Nanobody mutations at a helical site on a Vibrio regulator

A lone phenylalanine sits among leucines, amides and charged side chains on a mostly helical face of an ANR family transcriptional regulator from the Vibrio harveyi group. This face is the target of a nanobody (VHH) binder. All structures and binding effects described here are computed, and none has been measured.

Target sequence: MKSKTYVELAKHAGQAEREGRWQDAYQFWSLAQQNASGNHTDNAWAERRALFCQHRIPKPNPIVAKLKTYFFNKSYRHDQ

Starting nanobody: EVQLVESGGGLVQAGGSLRLSCVASGIDLSGHMLAWYRQPPGNERDWVATIFGGITIYADSVKGRFTVSRDNAKNTLYLQMNSLEPEDTATYYCWDHTHRIWGQGTLVTVSS

Modelled complex:
């Protein structure tokens, strides 16, 4: 049987998914997984949904991220 | 060193109130998904409440009696516990789900 905790957290995860809030959905699914209470099916489902949501979180372009880090560090070090 | 330190536990009579605090050092809790869990003596750890963004969520057993909140300026998570019952007796743990860190726990004992 599904834990009431799991169901409540999964409900919030699903809402975040439907709203395109992928980072939030990932956090709710991974917390739901932690609270699956030994239910193997629920644990596996939450894991798969968490992974799905994680892959949809926008990732910075590696080159742009590297350049931003370089320029930030150069500017920031002058202040410190 | 990242640490979560709970405080405010103790012995209280049934019907009483306690306020638990969880202070973080080494990280900023702002924007994190935070939770309270409790472990009754000889039992498994049970989820109590979660706070994330503007959302608070409670286990059915504590709804209406417990309130989770945070003070970002003090880097502190709170649990206000009212109308305490003997079955609320447990070690209470704070959990930062975003950073995957447990506190060390604070014991709450509710006597008849």
């Amino acid at each position: 049987m599904k834990s009431k905790t799991y169901v409540e957290l999964a409900k919030h995860a699903g809402q975040a998914e439907r709203e395109g809030r992928w980072q939030d959905a990932y956090q709710f699914w991974s917390l739901a997984q932690q609270n699956a209470s030994g239910n193997h099916t629920d644990n596996a489902w939450a894991e798969r949904r968490a992974l799905f949501c994680q892959h949809r979180i926008p990732k910075p372009n590696p080159i742009v991220a590297k350049l931003k880090t370089y320029f930030f560090n150069k500017s920031y070090r002058h202040d410190q | 060193e990242v640490q979560l330190v709970e405080s405010g536990g103790g012995l209280v009579q049934a019907g009483g109130s306690l306020r638990l605090s969880c202070v973080a050092s080494g990280i900023d809790l702002s924007g994190h998904m935070l939770a309270w869990y409790r472990q009754p003596p000889g039992n498994e750890r049970d989820w109590v409440a979660t706070i994330f963004g503007g959302i608070t969520i409670y286990a059915d057993s504590v709804k209406g009696r417990f309130t989770v909140s945070r003070d970002n300026a003090k880097n502190t998570l709170y649990l206000q516990m009212n109308s305490l019952e003997p079955e609320d007796t447990a070690t209470y743990y704070c959990w930062d789900h975003t950073h995957r860190i447990w506190g060390q726990g604070t014991l709450v004992t509710v006597s008849s």

Residues are numbered sequentially along each chain, not by an antibody scheme. Each trial mutates the template, meaning the best nanobody so far, and is compared with it.

Trial 1. In the nanobody, CDR1 residue M33 packs against target Q27, F28 and L31, and CDR2 residue F52 against target D24, Q27 and F28. Would M33→Y/F52→E make it bind any differently from the template?

Result: Yes, far more weakly, by prediction, and no reliable pose emerges. Tyrosine may be too bulky, or glutamate may be repelled by target D24, but the two effects cannot be separated.

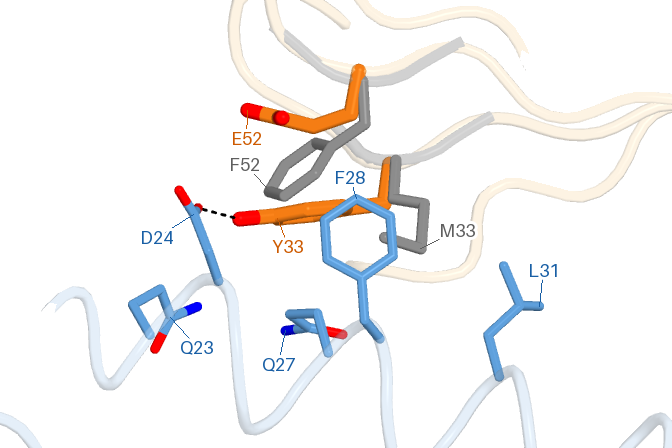
M33→Y/F52→E near target D24, Q27, F28 and L31, with old side chains gray, new ones orange and target residues blue. Each close-up shows one of several predicted models, with close polar atoms joined by dashes; the text follows the consensus of the predictions, so the two can differ.

Trial 2. The binder's I57, in CDR2, rests on target E8 and H12, while T98, in CDR3, only grazes target Q27. Is binding increased, decreased or unchanged by I57→V/T98→Y?

Result: Greatly decreased in the prediction, with no dependable complex. Valine may have too little reach, or the tyrosine ring may crowd the edge of the site.

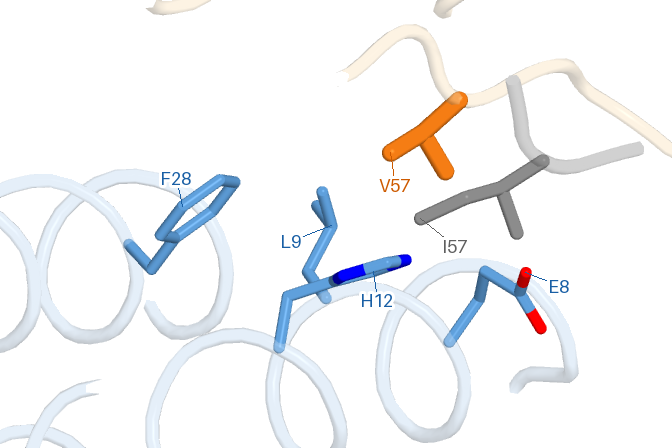
I57→V beside target E8, L9, H12 and F28.

Trial 3. The ring of binder F52 lies against target D24, Q27 and F28. Does F52→V alone leave affinity intact?

Result: No, predicted affinity drops sharply, and the binder's placement becomes uncertain. With the rest of this template unchanged, valine probably cannot replace the packing surface of the ring.

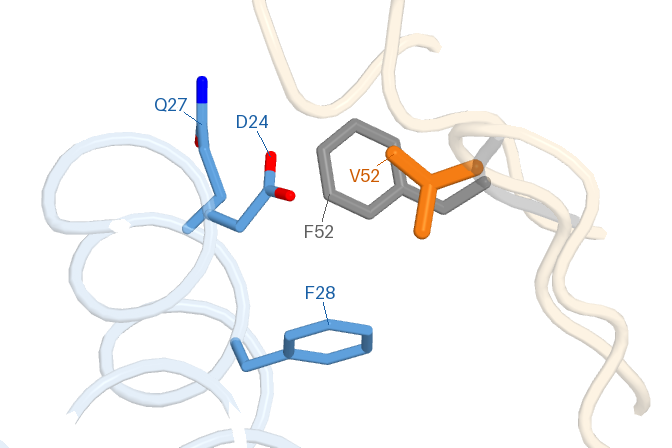
F52→V beside target D24, Q27 and F28.

Trial 4. In CDR2, F52 covers target D24, Q27 and F28, I55 brushes target H12 and F28, and I57 meets target E8 and H12. In CDR3, H97 packs on target Q27, S30 and L31, hydrogen-bonding to S30 and to the backbone of the other two. Would F52→Y/I55→R/I57→L/H97→Q alter binding?

Result: Yes, modelled binding is weaker. Y52 gains a hydrogen bond to target D24 but leaves Q27, R55 finds no stable partner, and L57 keeps only H12. Q97 hydrogen-bonds to target Q27 and packs on Q27 and L31, but loses S30 and the backbone bonds. The losses seem to outweigh the gains.

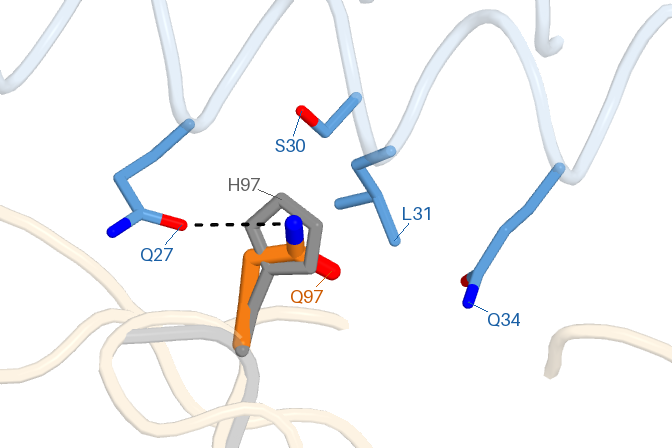
H97→Q near target Q27, S30, L31 and Q34, with the old binder laid onto the new pose.

Trial 5. Binder M33 reaches target Q27, F28 and L31. Is binding increased, decreased or unchanged by M33→A?

Result: Predicted binding is greatly decreased, and no convincing pose is found. In this template, trimming methionine to a methyl group may leave a gap that its neighbours cannot close.

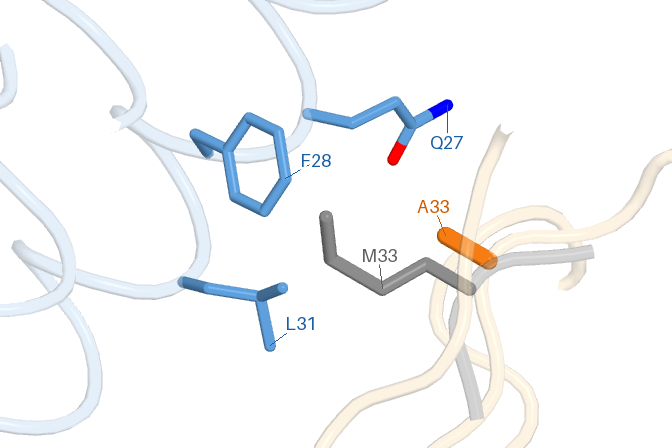
M33→A beside target Q27, F28 and L31.

Trial 6. Binder I55 lightly touches target H12 and F28, and I57 packs on target E8 and H12. In CDR3, W95 lies on target Q34 and R100 hydrogen-bonds to target S30. Does I55→L/I57→M/W95→D/R100→D preserve affinity?

Result: No, computed affinity falls steeply, without a trustworthy pose. Replacing two long CDR3 side chains with short acids plausibly removes their contacts, although the CDR2 mutations could also contribute.

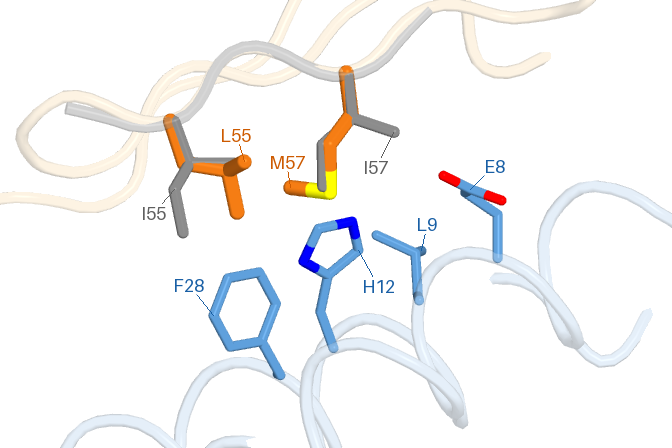
I57→M/I55→L near target E8, L9, H12 and F28, with the variant laid onto the earlier design's pose.

Trial 7. The binder's D28 (CDR1) and H99 (CDR3) have no lasting target contacts. F52 packs on target D24, Q27 and F28, and H97 packs and hydrogen-bonds along target Q27, S30 and L31. Would D28→T/F52→V/H97→N/H99→E make the nanobody bind differently?

Result: Yes, more strongly, by prediction, and this variant becomes the template. V52 packs on target F28, while N97 hydrogen-bonds to target Q27, including its backbone, and packs on L31. Binder T28 and E99 still make no steady contact. Elsewhere, framework W47 gains target L9, and T98 forms a hydrogen bond to target Q27.

Since F52→V alone is predicted to be harmful, its effect evidently depends on the accompanying mutations. Smaller side chains at both 52 and 97 may let the nanobody settle differently, but no single mutation can be credited.

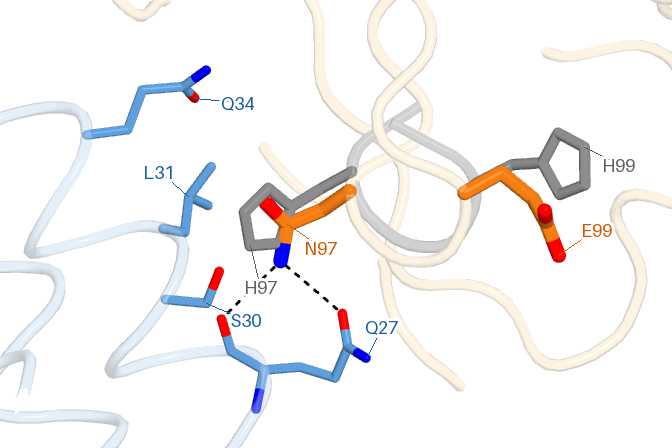
H97→N/H99→E near target Q27, S30, L31 and Q34.

Trial 8. Binder R100 hydrogen-bonds to target S30. Is binding increased, decreased or unchanged by R100→G?

Result: Greatly decreased, according to the prediction, which yields no reliable complex. Glycine has no side chain to reach the serine and may also loosen CDR3.

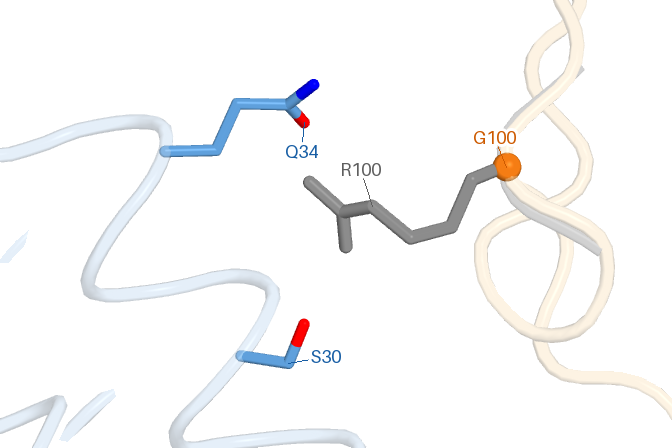
R100→G near target S30 and Q34, with the variant laid onto the earlier design's pose.

Trial 9. Binder I57 now packs against target H12 and F28. Does I57→S leave affinity intact?

Result: No, expected affinity drops sharply, and the pose is unresolved. A small polar serine is probably a poor substitute for a branched hydrocarbon against these two rings.

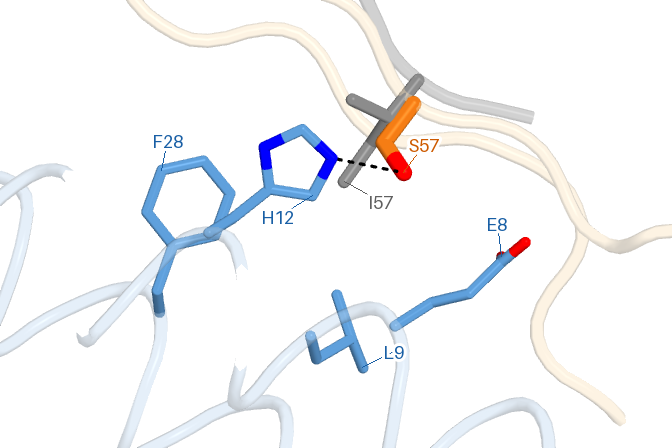
I57→S beside target E8, L9, H12 and F28.

Trial 10. Binder N97 hydrogen-bonds to target Q27, backbone included, and rests on target L31. Would N97→L change binding?

Result: Yes, predicted binding is much weaker, with no credible placement. Leucine is similar in size to asparagine but its side chain cannot hydrogen-bond, which suggests that the polar contacts matter here.

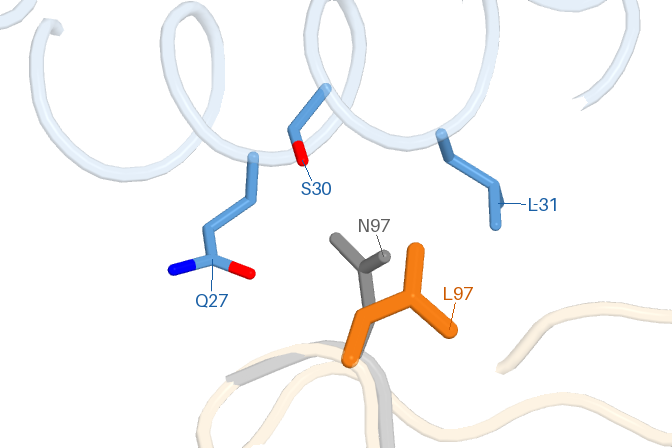
N97→L near target Q27, S30 and L31, with the variant laid onto the earlier design's pose.

Trial 11. Binder I55 skims target R21, and I57 packs on target H12 and F28. T98 and R100 hydrogen-bond to target Q27 and S30, respectively. Is binding increased, decreased or unchanged by I55→V/I57→V/T98→A/R100→A?

Result: Modelled binding is greatly decreased, and no firm pose appears. All four side chains shrink and two lose their hydrogen-bonding groups, so the damage may be cumulative.

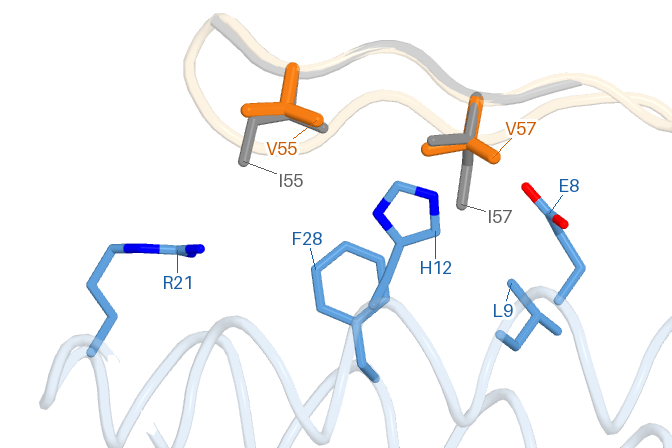
I57→V/I55→V near target E8, L9, H12, R21 and F28, with the variant laid onto the earlier design's pose.

Trial 12. Binder W95 now both packs on target Q34 and hydrogen-bonds to it. Does W95→F preserve affinity?

Result: No, predicted affinity falls steeply, leaving the complex uncertain. Phenylalanine lacks both the breadth and the ring NH of tryptophan, so being aromatic is apparently not enough.

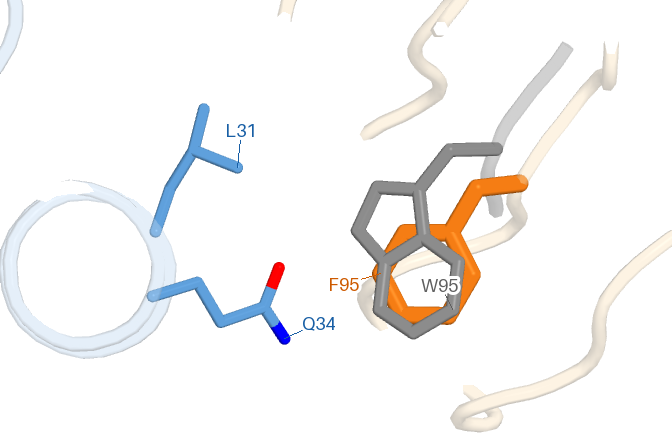
W95→F beside target L31 and Q34.

Trial 13. Binder I55 grazes target R21, and I57 rests on target H12 and F28. N97 hydrogen-bonds to target Q27 and packs on L31, while R100 hydrogen-bonds to target S30. Would I55→T/I57→M/N97→Y/R100→K alter binding?

Result: Yes, computed binding is far weaker, with no dependable pose. A bulky tyrosine in place of the compact asparagine is one plausible cause, though it is not tested alone.

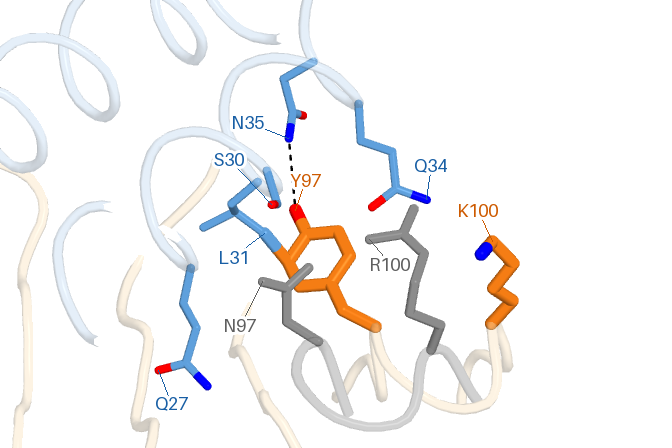
N97→Y/R100→K near target Q27, S30, L31, Q34 and N35.

Trial 14. Binder G53, in CDR2, has no steady partner on the target, and R100 hydrogen-bonds to target S30. Is binding increased, decreased or unchanged by G53→S/R100→K?

Result: Predicted binding is increased, and both mutations enter the template. S53 adds a hydrogen bond to target D24, as suits a hydroxyl facing a carboxylate, and K100 keeps the bond to target S30. The added bond may explain the gain, but the pair is only tested together. Lysine's acceptance here suggests that the trouble in trial 13 lies with the other mutations.

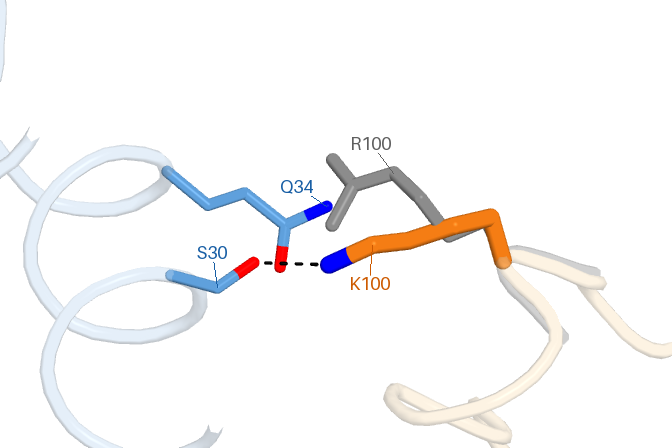
R100→K beside target S30 and Q34.

Trial 15. In the updated template, binder M33 still packs on target Q27, F28 and L31. Does M33→A leave affinity intact?

Result: Predicted affinity actually increases, and the mutation is carried forward. A33 touches only target Q27, and framework Y37 loses contact with target L31. However, binder V52 gains target D24, I55 gains target F28, and I57 gains target L9.

Removing methionine's bulk appears to let CDR2 sit closer. The same mutation has the opposite effect in trial 5, so the benefit depends on changes made since then, perhaps the smaller residues at 52 and 97.

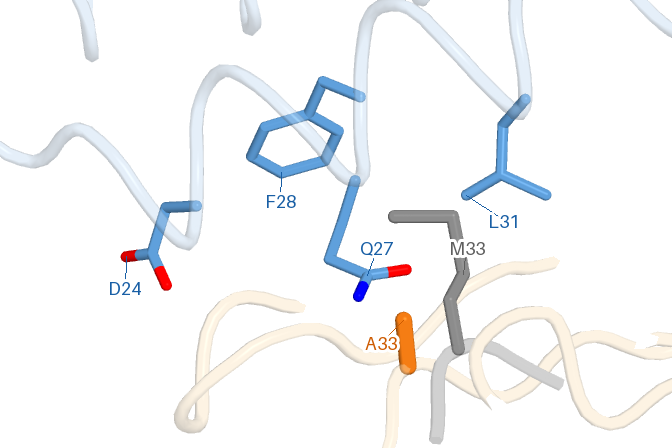
M33→A beside target D24, Q27, F28 and L31.

Trial 16. Binder T50, in CDR2, packs on target L31, and K100 hydrogen-bonds to target S30. Would T50→D/K100→N make the nanobody bind differently?

Result: Yes, far more weakly, by prediction, and no reliable pose is found. Aspartate would put a charge against a leucine, and asparagine may be too short to reach the serine. Either could be responsible.

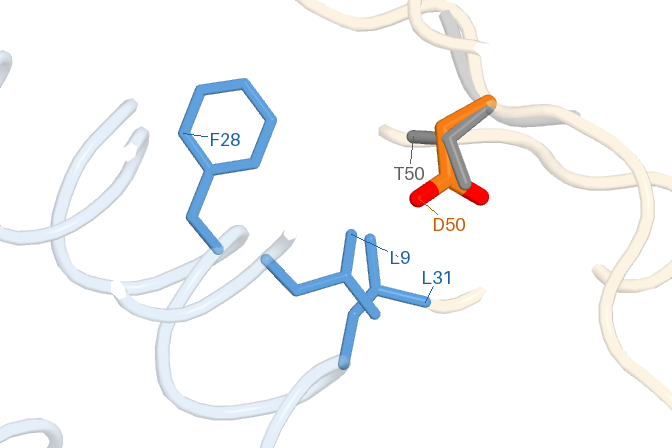
T50→D near target L9, F28 and L31, with the variant laid onto the earlier design's pose.

Trial 17. Binder V52, I55 and I57 all pack on target F28, with V52 also touching D24 and I57 touching L9 and H12. N97 now hydrogen-bonds to target Q27 and S30 and rests on L31. Is binding increased, decreased or unchanged by V52→T/I55→R/I57→L/N97→L?

Result: Greatly decreased in the prediction, with no convincing complex. Threonine and arginine bring polar groups to the cluster around target F28, and N97→L repeats a mutation already unfavorable alone in trial 10.

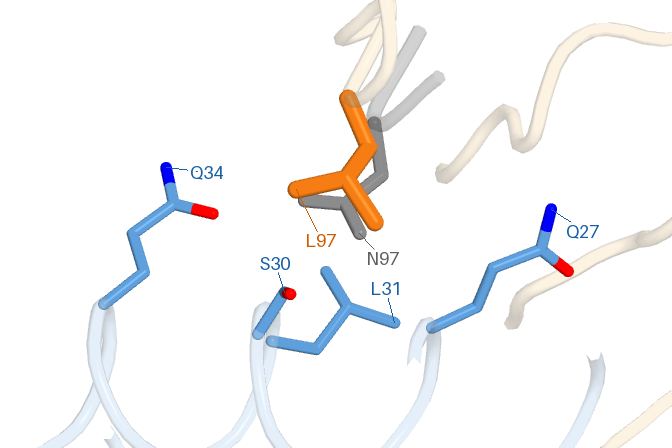
N97→L beside target Q27, S30, L31 and Q34.

The best design overall comes from trial 15 and carries D28→T/M33→A/F52→V/G53→S/H97→N/H99→E/R100→K. It is predicted to bind far better than the starting nanobody, and its interface is modelled with confidence.

Final nanobody: EVQLVESGGGLVQAGGSLRLSCVASGITLSGHALAWYRQPPGNERDWVATIVSGITIYADSVKGRFTVSRDNAKNTLYLQMNSLEPEDTATYYCWDNTEKIWGQGTLVTVSS

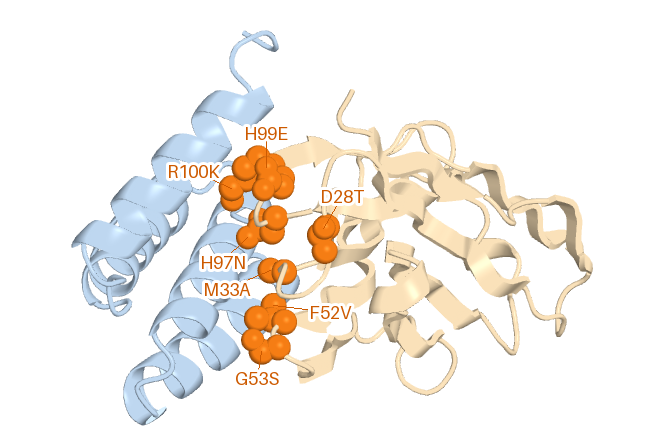
The whole final complex, with the target pale blue, the binder pale orange and the side chains that differ from the start as orange spheres.

On the nonpolar part of this target, the predictions favor branched side chains around F28, supplied by binder V52, I55 and I57, with I57 also reaching target L9 and H12. Binder T50 covers target L31, and framework W47 covers target T5 and L9. Alanine at 33 and valine at 52 are favored only in company with other mutations, since each is harmful alone in the starting nanobody.

On the polar part, the predictions favor hydrogen-bonding groups with the appropriate reach. These are a small hydroxyl at binder 53 for target D24, a compact amide at 97 for target Q27 and S30, threonine at 98 for Q27, and a long lysine or arginine at 100 for S30. Binder W95 engages target Q34, and framework Y37 bonds to both Q34 and N35.

The clearest things to avoid, as computed from single mutations, are serine at binder 57, phenylalanine at 95, leucine at 97 and glycine at 100. Acids at 50, 52, 95 or 100, arginine at 55 and tyrosine at 33, 97 or 98 also appear only in variants predicted to bind more weakly, although each is tested alongside other changes.